Side-chain preferences of a minibinder against a YdhG-like protein

How does a small helical protein cover a surface where lysine and arginine sit among tyrosines and methionines? Nonpolar surfaces gain from burial, but charged and polar groups need partners to replace the water they lose. That is the problem at this site on a YdhG-like domain-containing protein from Pseudomonadota.

Target sequence: MVDELLAAIENKSRQNDALKLLPLMQEWSGYKPHQAGSMVGFGRYHYRYESGREGDFFVTGFAPRKQNIAVYIMPGFEAFEPLLEKLGKHKIGKSCLYINKLSDIDISVLGEIVSLSVSMMKEKYPCSEFIEHV

Starting binder, 93 residues: QKIDVVALFNDLIDALDNREYKSPAELYNAVTDIFNKHFAKAPRLNGIKDKYSAELADVLSDVGAKDLKDPEFVGLLNGLMDNAVEEVNKAQQ

Backbone model:
């Protein structure tokens, strides 16, 4: 479960940041948290690629890593440059935002990024609350 | 006799974020080459390597070269790599 996942984080500072981020991500995404392997996921969307591959994944999420916290911004960052300039210390990949600690960034700007990301996903894909299957 | 999980993840992230691939096979080979390099230090963990190599092959089935540039798809791959690295980390604790 999510609580057990976060309780297992050995680095205390990382654990505290993850505990703070959990309710914020729920608020910003509008979805309940669920455990997605080693990650915390929020919502689910269904994808279908032209080549035939289909499946489900979370709308957004985060992973507390040894070296950082990864926040999953699934649409990528093309539309996010103005917000990223105001965010504070970070790095980006193609769909992950990397933050060392929450005190390095402006929480309200992170919330704008996550909220915009979720809105973009809802326009592109069928999105819903995650439901655990047996 | 241990895999450096930070170095493994950094190599995987670099492969996903900073490289372009002409085909799914090229991406598969890049990731599995990284796996082979790191898991050579801990052959007892090859079960994890084999599991995630197979999952990667499955995720890459039925996708084309254009899908490899899609941020949502790269996000799926990042998630798979997060799980792989955490499973190695847990196995070495």
């Amino acid at each position: 479960m999510v609580d057990e996942l976060l309780a297992a984080i050995e680095n205390k500072s990382r654990q505290n940041d993850a505990l703070k981020l959990l309710p914020l991500m729920q608020e910003w995404s509008g979805y309940k948290p669920h455990q997605a392997g080693s990650m915390v996921g929020f919502g689910r969307y269904h994808y279908r690629y032209e080549s035939g591959r289909e499946g489900d994944f979370f709308v957004t999420g985060f992973a507390p890593r040894k070296q950082n916290i990864a926040v999953y911004i699934m649409p990528g960052f093309e539309a996010f440059e103005p917000l990223l300039e105001k965010l504070g210390k970070h790095k980006i990949g193609k769909s992950c935002l990397y933050i060392n600690k929450l005190s390095d960034i402006d929480i309200s700007v992170l919330g704008e990024i996550v909220s915009l990301s979720v809105s973009m996903m809802k326009e592109k894909y069928p999105c819903s609350e995650f439901i655990e299957h047996v | 006799q241990k895999i450096d999980v930070v170095a493994l993840f950094n190599d995987l992230i670099d492969a996903l974020d900073n490289r372009e691939y002409k085909s799914p096979a090229e991406l598969y080979n890049a990731v599995t080459d990284i796996f082979n390099k790191h898991f050579a230090k801990a052959p007892r963990l090859n079960g994890i390597k084999d599991k995630y190599s197979a999952e990667l092959a499955d995720v890459l089935s039925d996708v084309g070269a254009k899908d490899l540039k899609d941020p949502e798809f790269v996000g799926l791959l990042n998630g798979l790599m997060d799980n792989a690295v955490e499973e190695v980390n847990k196995a070495q604790q």

Every gain, loss or unchanged result below is a computed estimate rather than a measurement, as is every structure. Mutations are always in the binder, and each trial is compared with the working design, the best variant up to that point.

Trial 1. D to H at position 17 is predicted to be strongly deleterious. This helix 1 aspartate rests against target G93 and hydrogen bonds to target Y98 and the K94 backbone. Histidine may be unable to replace that small charged acceptor, but the variant cannot be placed reliably on the target.

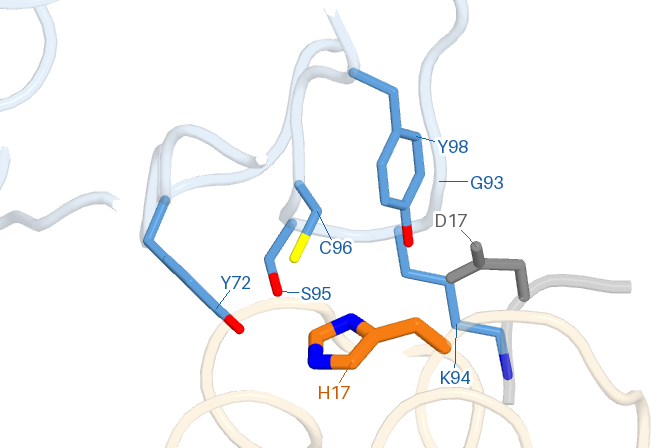
D to H at position 17, with the old side chain gray, the new one orange, and target residues including G93, K94 and Y98 blue. These views use one predicted model apiece and draw its polar contacts as dashes; the text goes by what most predictions agree on, which may be fewer bonds.

Trial 2. F to V at position 9 with R to M at position 19 gives a large predicted loss. Binder F9 lies against target R65, and the backbone of loop residue R19 bonds to target K94. The variant's placement is uncertain, and neither mutation can be blamed alone.

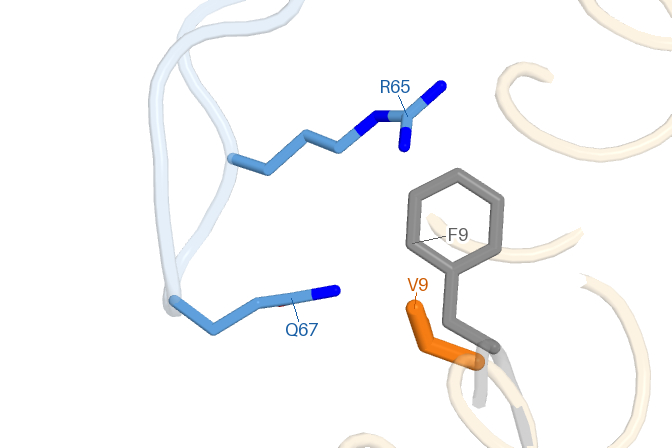
F to V at position 9, overlaid on the earlier design's pose, near target R65 and Q67.

Trial 3. E to A at position 20 is strongly disfavored by the calculation. The loop glutamate forms a salt bridge with target K94, whereas alanine makes no consistent contact. Losing that charge pair is the likely cost.

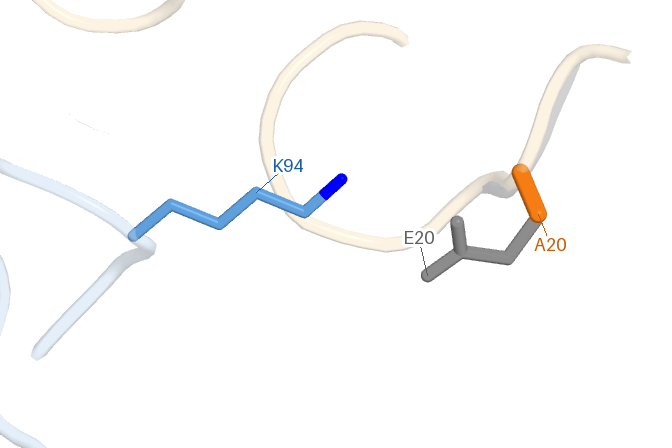
E to A at position 20, beside target K94.

Trial 4. V to L at position 59 is expected to enhance affinity. In helix 3, valine only grazes target R53, while leucine also brushes target Y47. The longer side chain may fill space better, though such light contacts explain little. L59 joins the working design.

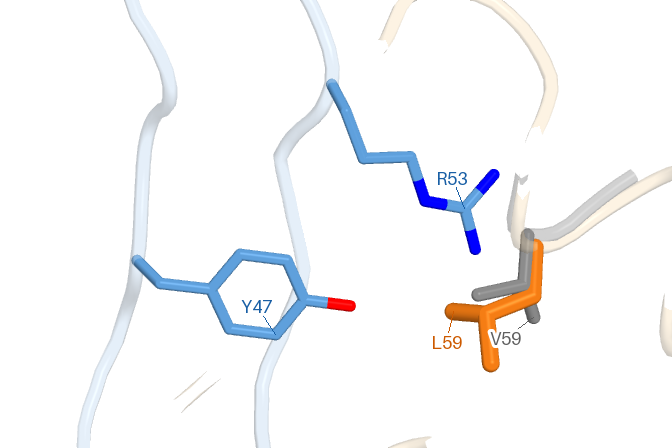
V to L at position 59, near target Y47 and R53.

Trial 5. V to R at position 74 with L to I at position 76 is predicted to be neutral. These helix 5 positions keep their target partners, K94 for the first and Y47 and F57 for the second. Binder N10, L16 and R19 lose hydrogen bonds, while binder I13 gains contact with target Y98. Neither mutation is kept.

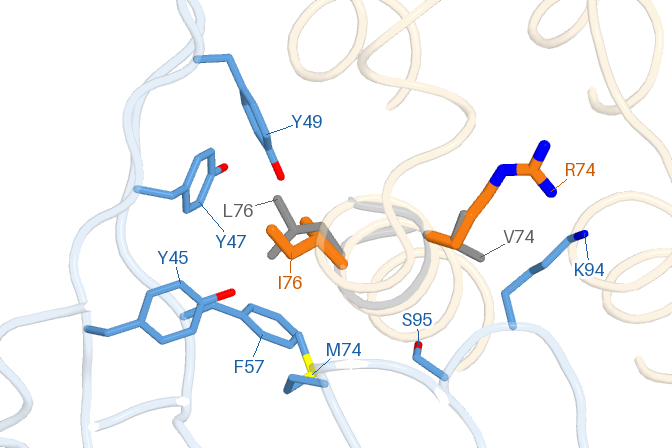
V to R at position 74 and L to I at position 76, near target Y47, F57 and K94.

Trial 6. L to V at position 76 brings no appreciable predicted change and is not retained. Valine still meets target Y47 and F57, suggesting that this aromatic patch accepts several branched aliphatic shapes.

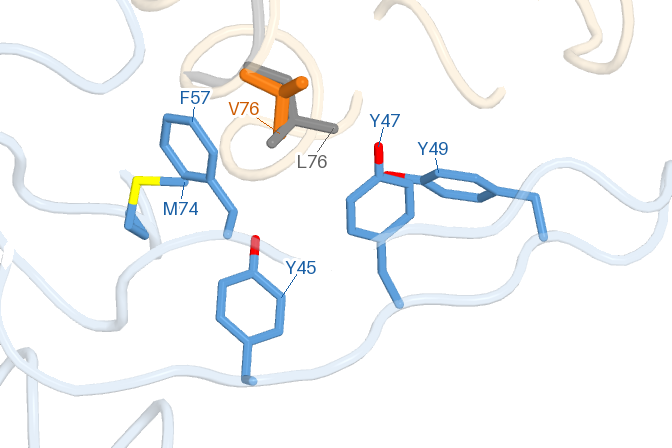
L to V at position 76, near target Y47 and F57.

Trial 7. F to N at position 9 with L to F at position 16 is neither favored nor disfavored by the calculation. Asparagine hardly reaches target R65, so the ring at position 9 appears dispensable here. Position 16 bonds to target K94 through its backbone, which phenylalanine preserves. The working design stands.

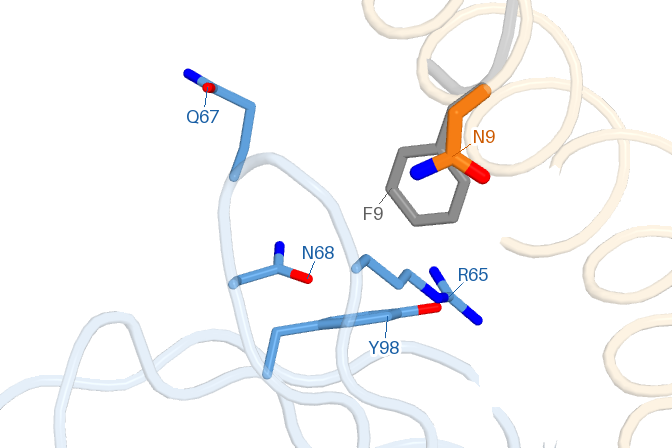
F to N at position 9, near target R65 and Q67.

Trial 8. F to Q at position 9 with E to A at position 86 yields a predicted gain. Glutamine keeps the packing against target R65, while alanine in helix 5 largely withdraws from target S38. A long polar amide may suit the arginine better than a ring does, but the two effects are not separated. Both mutations carry forward.

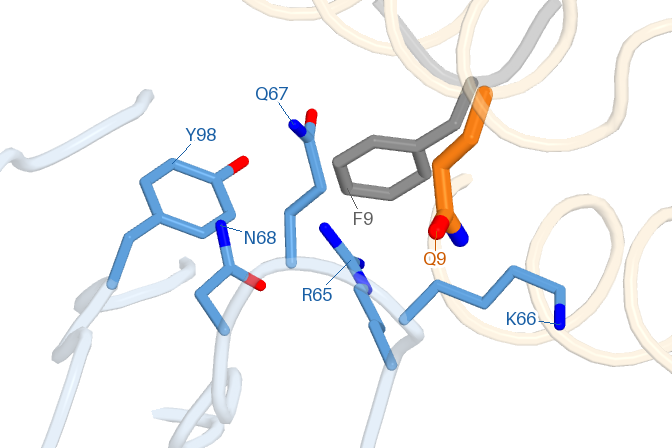
F to Q at position 9, near target R65, K66 and Q67.

Trial 9. E to L at position 72 with N to D at position 89 is predicted to be neutral. Leucine gives up the salt bridge to target K124 and the hydrogen bond to Y125, but still lies against target M74, M121 and Y125 and adds Y45. Farther along helix 5, D89 turns a hydrogen bond with target K66 into a salt bridge. These changes may cancel, and neither is kept.

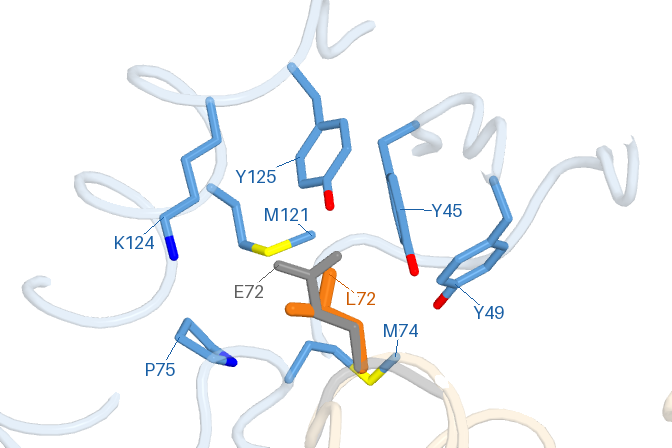
E to L at position 72, near target Y45, M74, K124 and Y125.

Trial 10. V to Q at position 63 with E to M at position 72 leaves expected affinity about the same. Methionine makes the same contacts as leucine, including the backbone bond to target M74, so nonpolar packing may substitute for glutamate's polar interactions. Loop position 63 shifts from target R53 to Y49 while still bonding to S51. The pair is set aside.

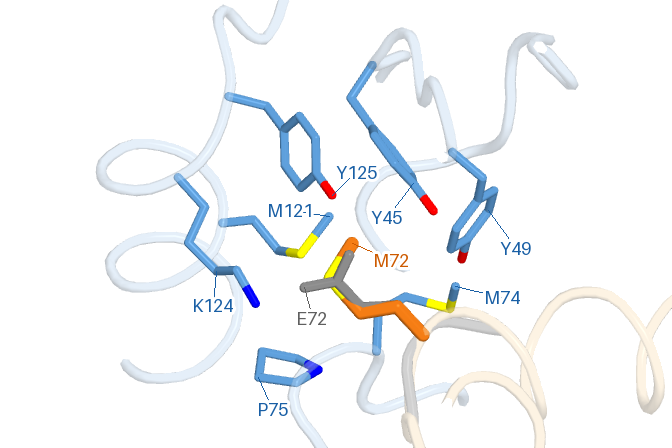
E to M at position 72, near target Y45, M74, M121 and Y125.

Trial 11. D to A at position 17 is expected to reduce affinity sharply. Alanine only skims target G93 and K94, and the hydrogen bonds to Y98 and the K94 backbone disappear. Since both small alanine and larger histidine fare poorly, aspartate's specific bonding probably matters more than size.

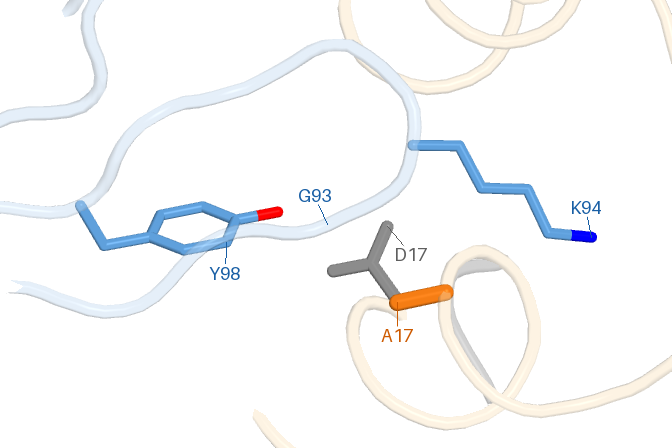
D to A at position 17, near target G93, K94 and Y98.

Trial 12. S to K at position 61 comes out neutral in the calculation. Either loop residue makes only glancing contact with target R53, which may be why the added positive charge is tolerated. Serine stays.

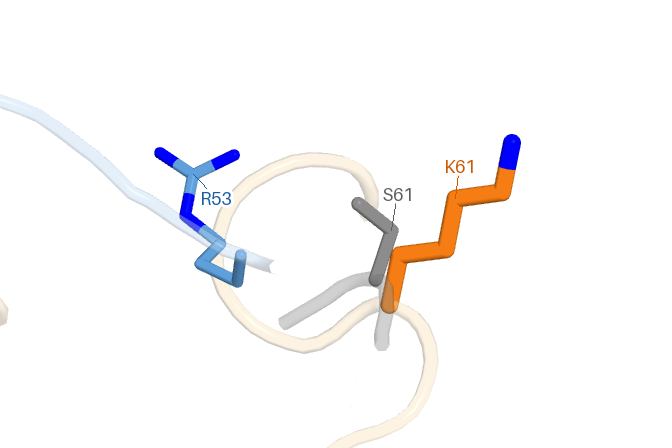
S to K at position 61, beside target R53.

Trial 13. D to Y at position 17 with F to M at position 73 produces a large predicted loss. Tyrosine still bonds to target Y98 but not to the K94 backbone, while methionine preserves the contacts with target Y49. Binder R19 and E20 also lose their links to K94, and binder K66 its salt bridge to target E50. Disruption around K94 is a plausible cause, though M73 may contribute.

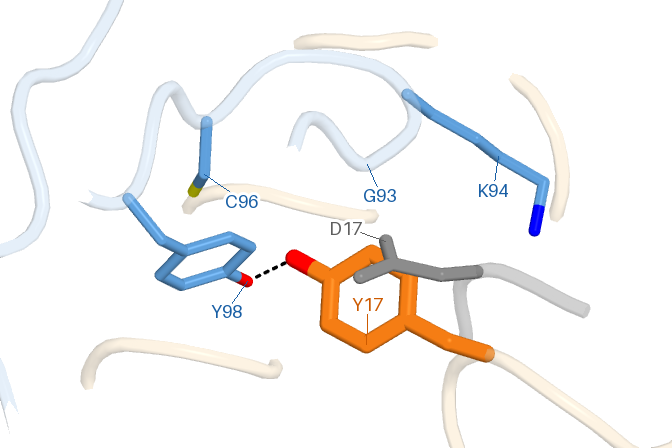
D to Y at position 17, near target G93, K94, C96 and Y98.

Trial 14. D to M at position 67 with N to L at position 78 is predicted to be deleterious. Both keep their packing, position 67 in helix 4 against target Y49 and position 78 against target Y72 and C96. Their respective hydrogen bonds to target S51 and S95 vanish, as does the salt bridge to target E50. These polar losses may together explain the decline.

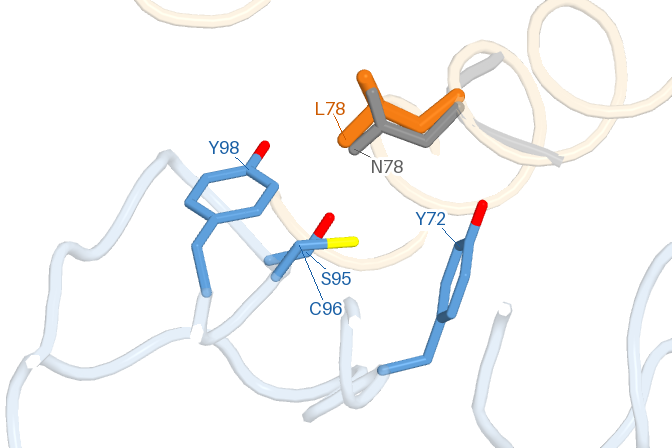
N to L at position 78, near target Y72, S95 and C96.

Trial 15. I to T at position 13 with D to K at position 62 is favored by the calculation. Where isoleucine in helix 1 only brushes target R65 and Y98, threonine hydrogen bonds to the arginine and sits against the tyrosine. Loop residue K62 keeps the contacts with target G52 and R53 but loses a backbone bond to S51. The new hydroxyl is a tempting explanation, although neither mutation is tested alone. Both are kept.

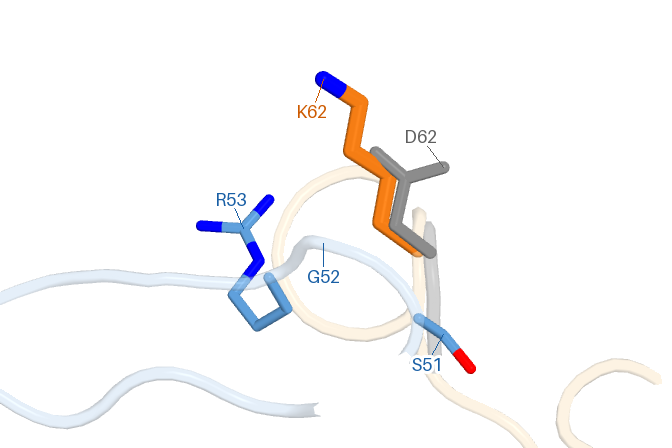
D to K at position 62, near target S51, G52 and R53.

Trial 16. Q to G at position 9 with D to P at position 17 is expected to reduce affinity. Glycine loses the packing against target R65, and proline retains only target G93, with no bonds to K94 or Y98. Both residues can also destabilize a helix, so either could contribute.

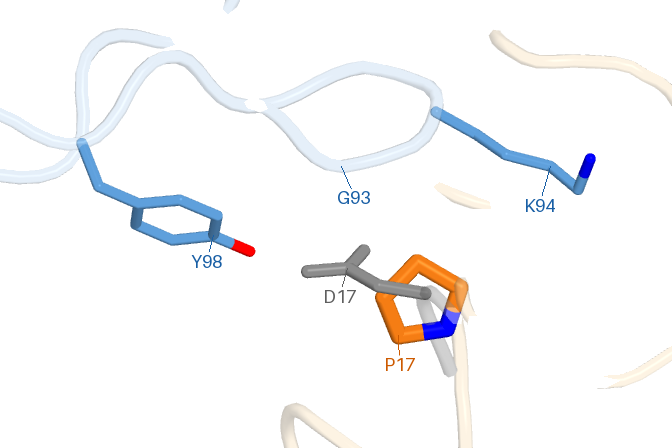
D to P at position 17, near target G93, K94 and Y98.

The best design overall comes from trial 15. It carries Q9, T13, L59, K62 and A86, with a large predicted gain over the start and a confidently modelled interface.

Its sequence: QKIDVVALQNDLTDALDNREYKSPAELYNAVTDIFNKHFAKAPRLNGIKDKYSAELADLLSKVGAKDLKDPEFVGLLNGLMDNAVAEVNKAQQ

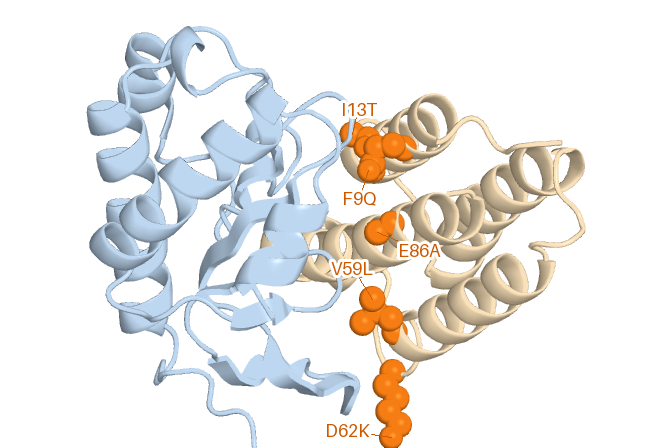
The whole final complex, target pale blue and binder pale orange, with side chains that differ from the start as orange spheres.

The predictions most clearly favor two acidic binder residues facing target K94: aspartate at 17 for its backbone and nearby Y98, and glutamate at 20 for its charge. They also favor leucine at 59 and, beside target R65, polar glutamine at 9 and threonine at 13, though these two share credit with A86 and K62 respectively.

Binder helix 5 supplies much of the remaining modelled interface. Position 76 accepts leucine, isoleucine or valine, and position 72 tolerates leucine or methionine for glutamate in the pairs tried. Binder D82 and N83 make polar contacts with target R65 and S38 but remain untested. The calculations argue against replacing D17, trimming E20 to alanine, or making positions 67 and 78 nonpolar together.